Target, [ribosomal protein bS18]-alanine N-acetyltransferase from Pseudomonadota: MLSAQVEILPLGHGDVDEMLAVEKGVYAFPWTRGNFVDSIVAGYSVWGCRVAGDLVGYFVVMLALDEAHLLNLSVTEKRQGMGFGALLLRHAMQSARRAGAVVLLLEVRRSNTRALALYEHFGFQQIGVRRDYYAAALGREDALVLQHVLEEVSG

Starting minibinder, 85 residues: MRFFFSFSFRRFGKKFGGRIYKAFMAIVEAFAAGDIDFDVEELREFLYDFIKKYPKDIDEEEIKELSKFLLRIAVREYLRRQAHP

Modelled complex:
Amino acid sequence: MLSAQVEILPLGHGDVDEMLAVEKGVYAFPWTRGNFVDSIVAGYSVWGCRVAGDLVGYFVVMLALDEAHLLNLSVTEKRQGMGFGALLLRHAMQSARRAGAVVLLLEVRRSNTRALALYEHFGFQQIGVRRDYYAAALGREDALVLQHVLEEVSG
Amino acid sequence: MRFFFSFSFRRFGKKFGGRIYKAFMAIVEAFAAGDIDFDVEELREFLYDFIKKYPKDIDEEEIKELSKFLLRIAVREYLRRQAHP
């Protein structure tokens, strides 16, 4: 935070096990180690936030033509509610913008009220629903499809 | 395909024609369903060769860009269909 060393840096193959540990601590239905590896090999944008060397969170963004897709945005349970999600999302949007994307798209669980509040704060707009998209403890859960138009930013 | 976000694929279809779009969708479906036993590097090579075989006025750089685009879409569709999310 104020005096803590906060760094947002690209992540690679050597960081997969740390990302997996965070992933398993946060989600009932986490990505696998292979999913992180596939993302890196496919050339997706993978960045992490570290505080005093400890991985606090990360994102995975796929760029295809002029679209960016936010596939994963995760923060350790102990650091949630402290602004790290917003920090990572801002970096993801800036990175996508610099890479030539004109929109950023994502899917999010209908029940994920924390994430929805974050995306609404940043001006994401719902453009669709994928019914029964996510696995859930009892059956399946809808995904909301959200979009943010990336505009040129001076500075 | 019902759950696939079609915006990117519709843009692809407009850029490269419907016949190529349909062939790509068949490859993506086969990979995402696990019908093709490829890792991501093998898929990269297959997609490059796939595009190269179509008789189009496409130079080497365009083949590279299209194969990169197709790979990213295929891997995204595969990730979307994992039992883990």

The target's site combines hydrophobic side chains (W31, Y44, M62, L65, L71, Y133) with acidic ones (E23, D38, D66, E67, E107) and basic ones (R109, R130). Every structure and every effect on binding here comes from computation, not experiment.

Each mutant is made from the incumbent, the best design so far, and replaces it only by ranking higher. Mutated residues belong to the binder, and the residues they contact belong to the target.

## Mutant 1

Problem: V40, in binder helix 3, rests against target D38, V41 and A42. R72, in helix 4, touches Y44 and M62 and hydrogen-bonds to the backbone of A42, G43 and L63. Rate the effect of V40M/R72Q on predicted binding.

Solution: Very harmful, most likely. No reliable pose emerges. Glutamine may be too short to reach those backbone groups, but either mutation could be responsible.

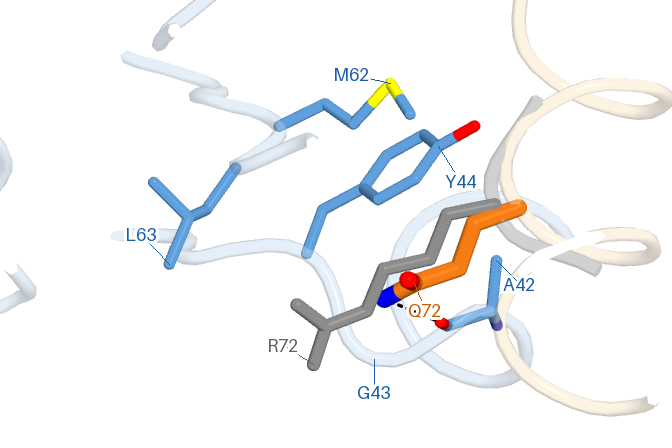
R72Q near target A42, G43 and L63, with the old side chain gray, the new orange and target residues blue. Only one of the repeated predictions is pictured each time, with dashes for its possible hydrogen bonds; the text counts only contacts that most of the models share.

## Mutant 2

Problem: The binder's terminal P85 grazes R109 and Y134. True or false: P85I would cost some predicted binding.

Solution: False; predicted binding is retained. I85 makes a backbone hydrogen bond to Y134, apparently too little to displace the incumbent.

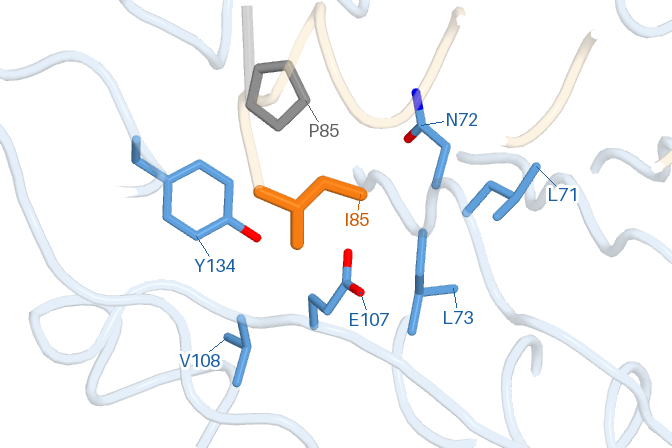
P85I near target N72, E107 and Y134, with the old binder laid onto the new pose.

## Mutant 3

Problem: In helix 4, R76 salt-bridges E107, hydrogen-bonds to H69 and Y44, and touches M62 and L71. L79 lies against W31 and N35. Where does R76G/L79H land relative to the incumbent?

Solution: Far below it in the prediction, with no dependable pose. Glycine strips away a side chain and may loosen the helix, while histidine adds polarity beside W31. Their effects cannot be separated.

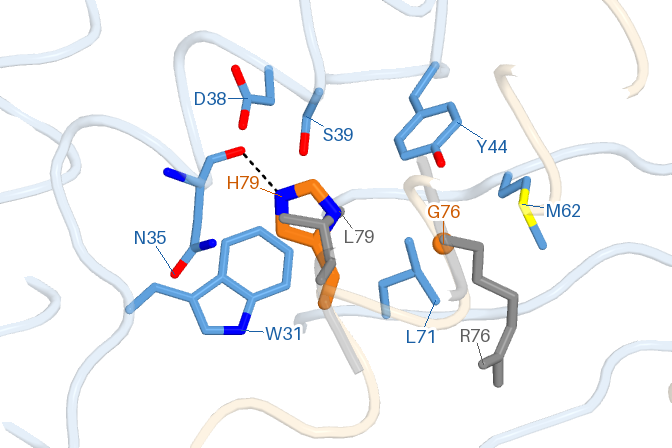
R76G/L79H near target W31, N35, M62 and L71.

## Mutant 4

Problem: R11, in helix 1, pairs with D66, as R76 does with E107. Does R11K/R76D undermine what the incumbent does well?

Solution: Yes, predicted binding falls sharply, and the binder cannot be placed confidently. Lysine keeps its position's charge, so aspartate repelling E107 is the likelier cause, though it is not tested alone.

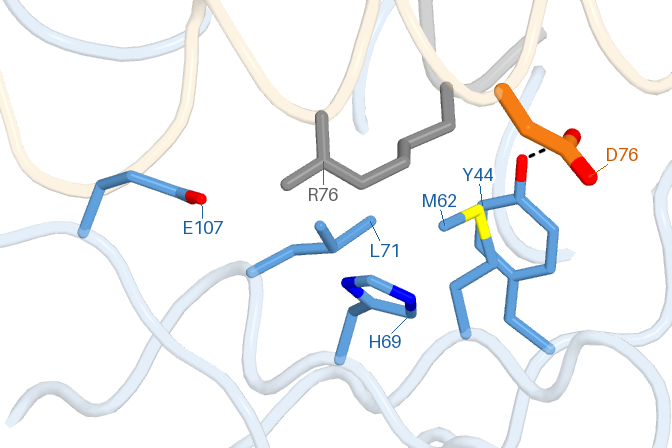
R76D near target H69, L71 and E107.

## Mutant 5

Problem: R76 reaches past M62 and L71 to H69 and E107. Rate R76K as a modification to predicted binding.

Solution: Beneficial, most likely, and it carries forward. K76 keeps the backbone hydrogen bond to Y44 and lies against M62, H69 and L71, while binder R80 gains packing with R130. Lysine loses the salt bridge and sits near positive R130, so the gain may reflect fit more than charge.

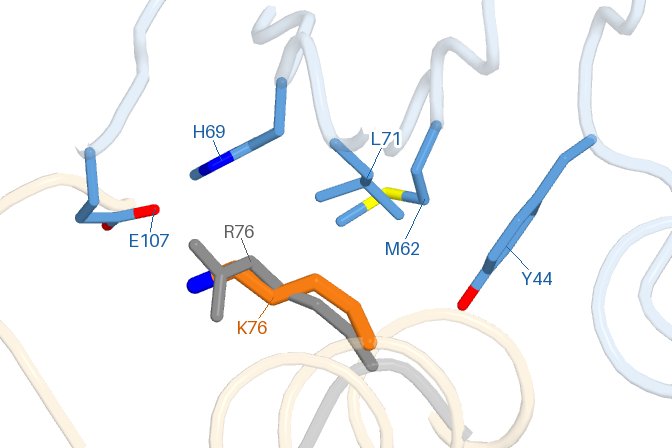
R76K near target Y44, M62, H69 and L71.

## Mutant 6

Problem: F12, in helix 1, touches L65, and R72 bonds to the backbone of A42, G43 and L63. True or false: F12W/R72K would weaken predicted binding.

Solution: False; modelled binding holds, and the incumbent stays. W12 only brushes L65. K72 keeps the L63 bond but loses those to A42 and G43, perhaps offset by a new hydrogen bond from binder H84 to target N72.

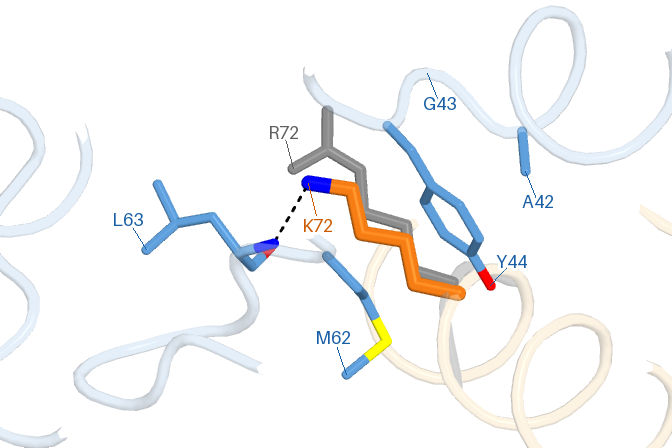
R72K near target A42, G43 and L63.

## Mutant 7

Problem: In the incumbent, P85 rests on Y27. Where does P85H land?

Solution: Above the incumbent in the prediction, replacing it. H85 hydrogen-bonds to E23, nestles among Y27, W31 and N72, and makes backbone hydrogen bonds with F29 and R109. Binder F7 also meets D66. A polar ring probably suits this aromatic and polar pocket better than proline or isoleucine does.

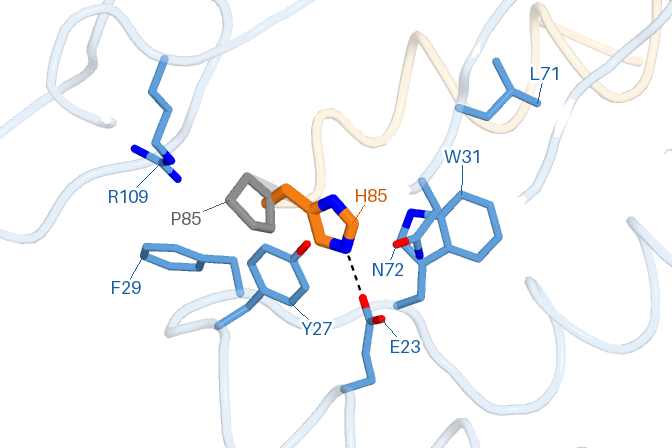
P85H near target E23, Y27, F29 and W31.

## Mutant 8

Problem: S8, in helix 1, has no lasting contact, while L79 touches W31 and N35. Does S8V/L79I undermine the incumbent's strengths?

Solution: No, it is predicted to build on them, and both mutations carry forward. V8 has no stable partner, and I79 keeps leucine's. Binder Q82 gains a hydrogen bond to N35 and binder A83 meets W31, while binder F7 and F69 leave D66 and L65, respectively. Isoleucine may seat the helix end better, but neither mutation is isolated.

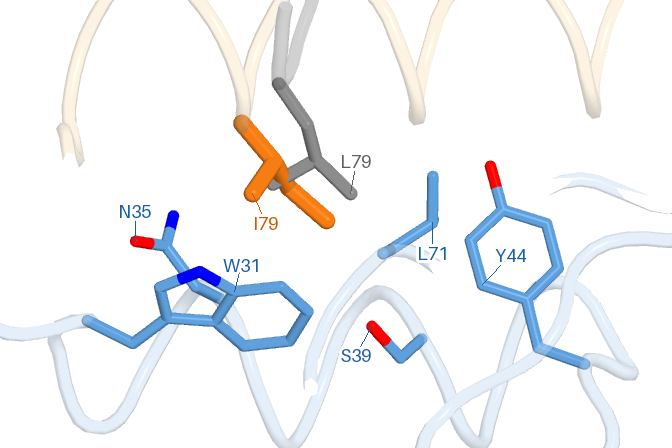
L79I near target W31 and N35.

## Mutant 9

Problem: F7, in helix 1, leans on L65. Rate the effect of F7H on predicted binding.

Solution: Neutral, most likely. H7 still touches L65, and binder F69 rejoins it. Either ring seems adequate here.

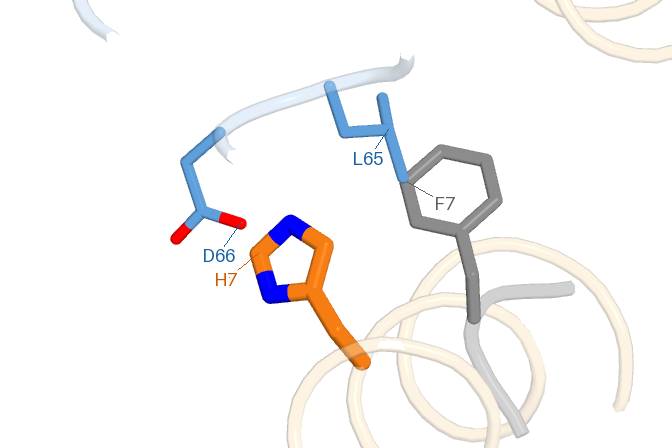
F7H near target L65 and D66.

## Mutant 10

Problem: F5, in the binder's opening loop, has no settled partner, and F7 touches L65. True or false: F5E/F7H would cost predicted binding.

Solution: False; binding is expected to hold. Neither new residue engages the target steadily, but binder F12 meets L65, possibly compensating.

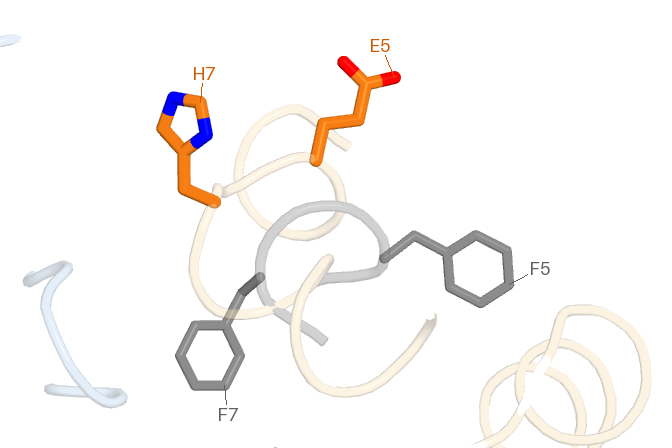
F5E/F7H, with the old binder laid onto the new pose and no target residue close enough to draw.

## Mutant 11

Problem: R80, in helix 4, salt-bridges E107 and touches Y133. A83, in the tail, contacts W31. Where does R80F/A83S land relative to the incumbent?

Solution: On par, as modelled, so neither is kept. F80 lies against L71 and Y133, while S83 only skims F29 and W31. New hydrophobic packing may balance the lost salt bridge and looser W31 contact.

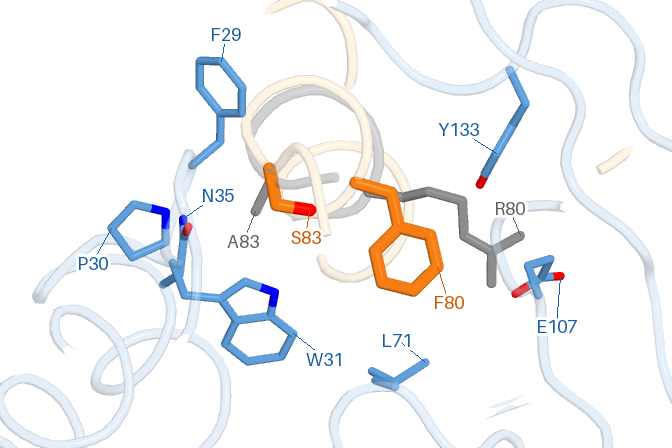
R80F/A83S near target W31, L71, E107 and Y133.

## Mutant 12

Problem: Loop residue F4 has no stable contact, and R10, in helix 1, grazes L65 and D66. Does F4L/R10K undermine the incumbent?

Solution: No, it is predicted to keep pace. Neither replacement holds a contact, though binder I73 meets M62. Both positions appear peripheral.

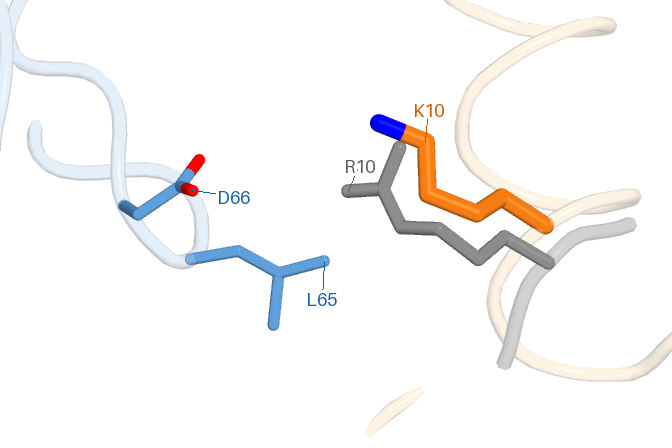
R10K near target L65 and D66.

## Mutant 13

Problem: F7 still rests against L65. Rate F7E as a modification to predicted binding.

Solution: Neutral, most likely. E7 sits near the similarly negative D66, but binder F4 and F69 gain contacts with H69 and L65, respectively, which may offset the repulsion.

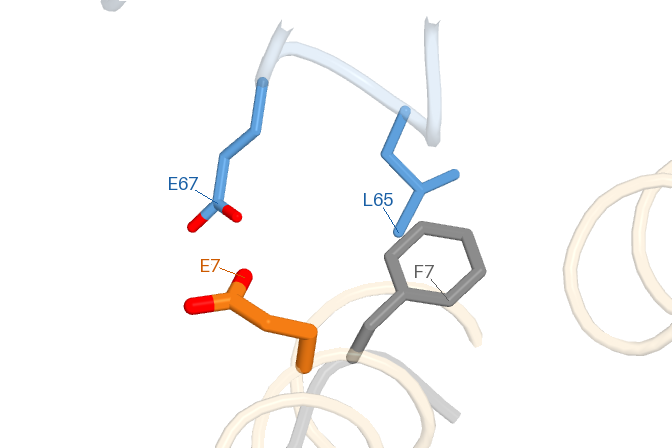
F7E near target L65 and E67.

## Mutant 14

Problem: F4 lacks a regular partner. True or false: F4L alone would cost predicted binding.

Solution: False; computed binding is about the same. L4 is equally unengaged, which probably explains the tolerance.

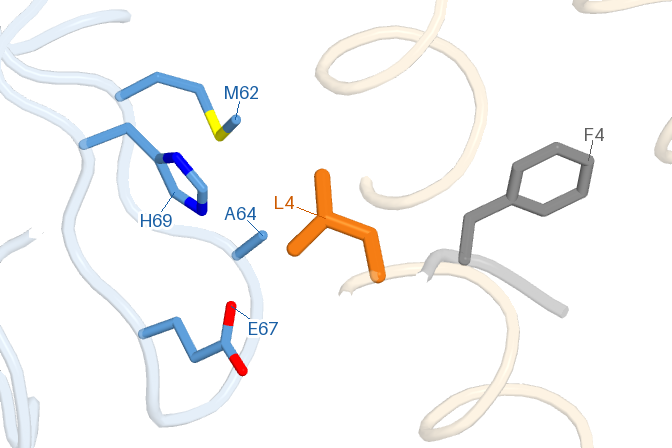
F4L near target M62, E67 and H69.

## Mutant 15

Problem: R72 hydrogen-bonds to the backbone of A42, G43 and L63. Where does R72K alone land?

Solution: On par with the incumbent in the prediction, so arginine stays. K72 again loses A42 and G43 but retains Y44, M62 and L63, while the binder's tail rearranges its contacts. A long, positive side chain seems sufficient.

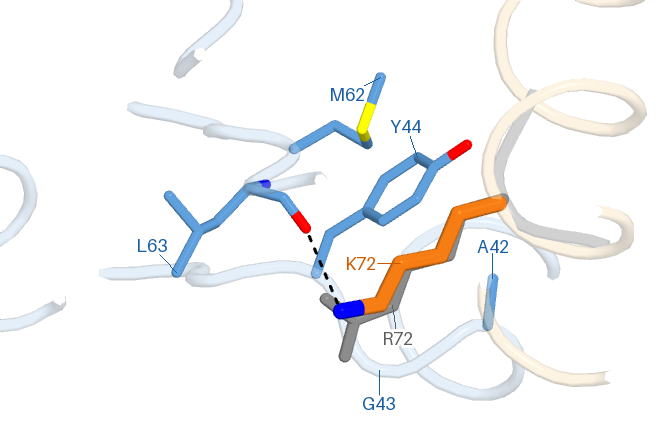
R72K near target Y44, M62 and L63.

## Mutant 16

Problem: R10 brushes L65 and D66, while R80 pairs with E107 and touches Y133. Does R10Y/R80F undermine what the incumbent does well?

Solution: No, it is predicted to build on it and becomes the incumbent. Y10 has no lasting contact, and F80 fits against L71, E107 and Y133. Binder F5 gains G128, R130 and V145, while binder F7 and K76 release L65 and H69, respectively. The added packing may help, but R80F/A83S was neutral, so F80 cannot take sole credit.

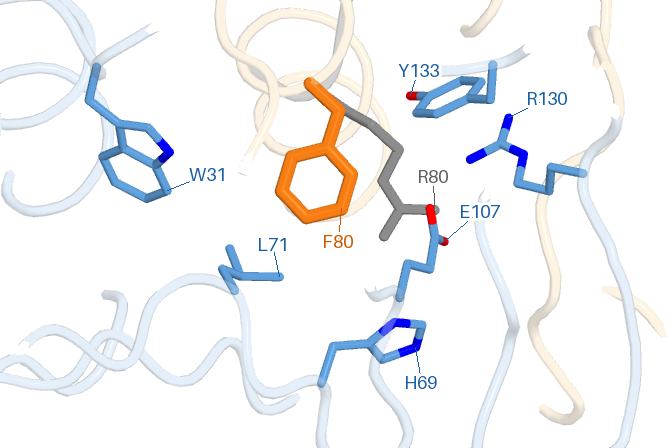
R80F near target L71, E107 and Y133.

## Mutant 17

Problem: I79 sits against W31 and N35. Rate the effect of I79Y on predicted binding.

Solution: Very harmful, most likely. Y79 hydrogen-bonds to D38 instead, and the pose shifts. Binder F5 loses R130, and binder F7 loses L105 and I127. Tyrosine is probably too bulky for a space that accepts leucine or isoleucine.

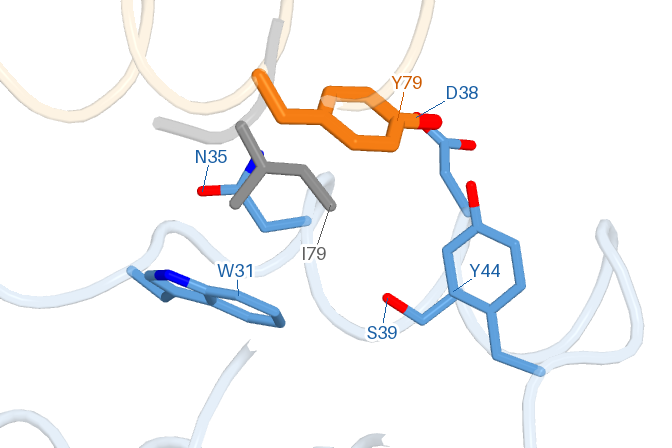
I79Y near target W31, N35 and D38.

## The resulting design

The best design is mutant 16, which carries S8V/R10Y/R76K/L79I/R80F/P85H and ranks far above the start, with a confidently predicted interface.

Its sequence: MRFFFSFVFYRFGKKFGGRIYKAFMAIVEAFAAGDIDFDVEELREFLYDFIKKYPKDIDEEEIKELSKFLLRIAVKEYIFRQAHH

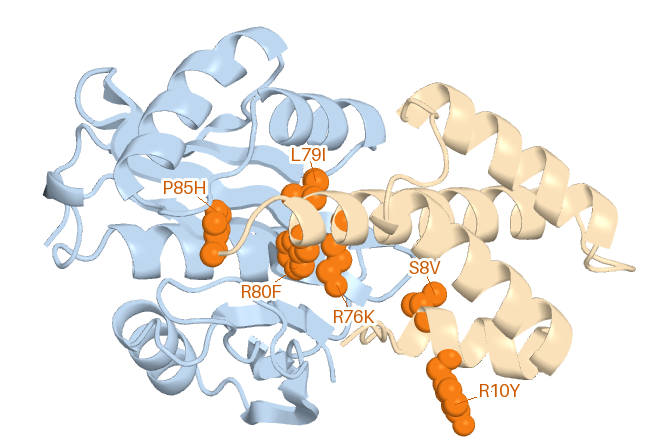
The final complex, with the target pale blue, the binder pale orange and mutated side chains as orange spheres.

The predictions favor an interface carried by binder helix 4 and its tail. Position 72 suits arginine or lysine, reaching across target Y44 and M62 to the L63 backbone. Position 76 favors lysine, which in the final model touches L71 and salt-bridges E107. Position 79 suits a medium aliphatic side chain against W31, position 80 accommodates phenylalanine between L71 and Y133, and position 85 favors histidine beside E23 and Y27.

Binder V40 against target V41, and binder R11 paired with target D66, add support, though neither is tested alone. Binder positions 4, 5 and 7 tolerate substitution, at least before F5 and F7 acquire their final contacts.

The predictions argue most directly against a bulky ring at binder position 79. Glycine or aspartate at 76, glutamine at 72 and histidine at 79 also look worth avoiding, although each appears only alongside another mutation.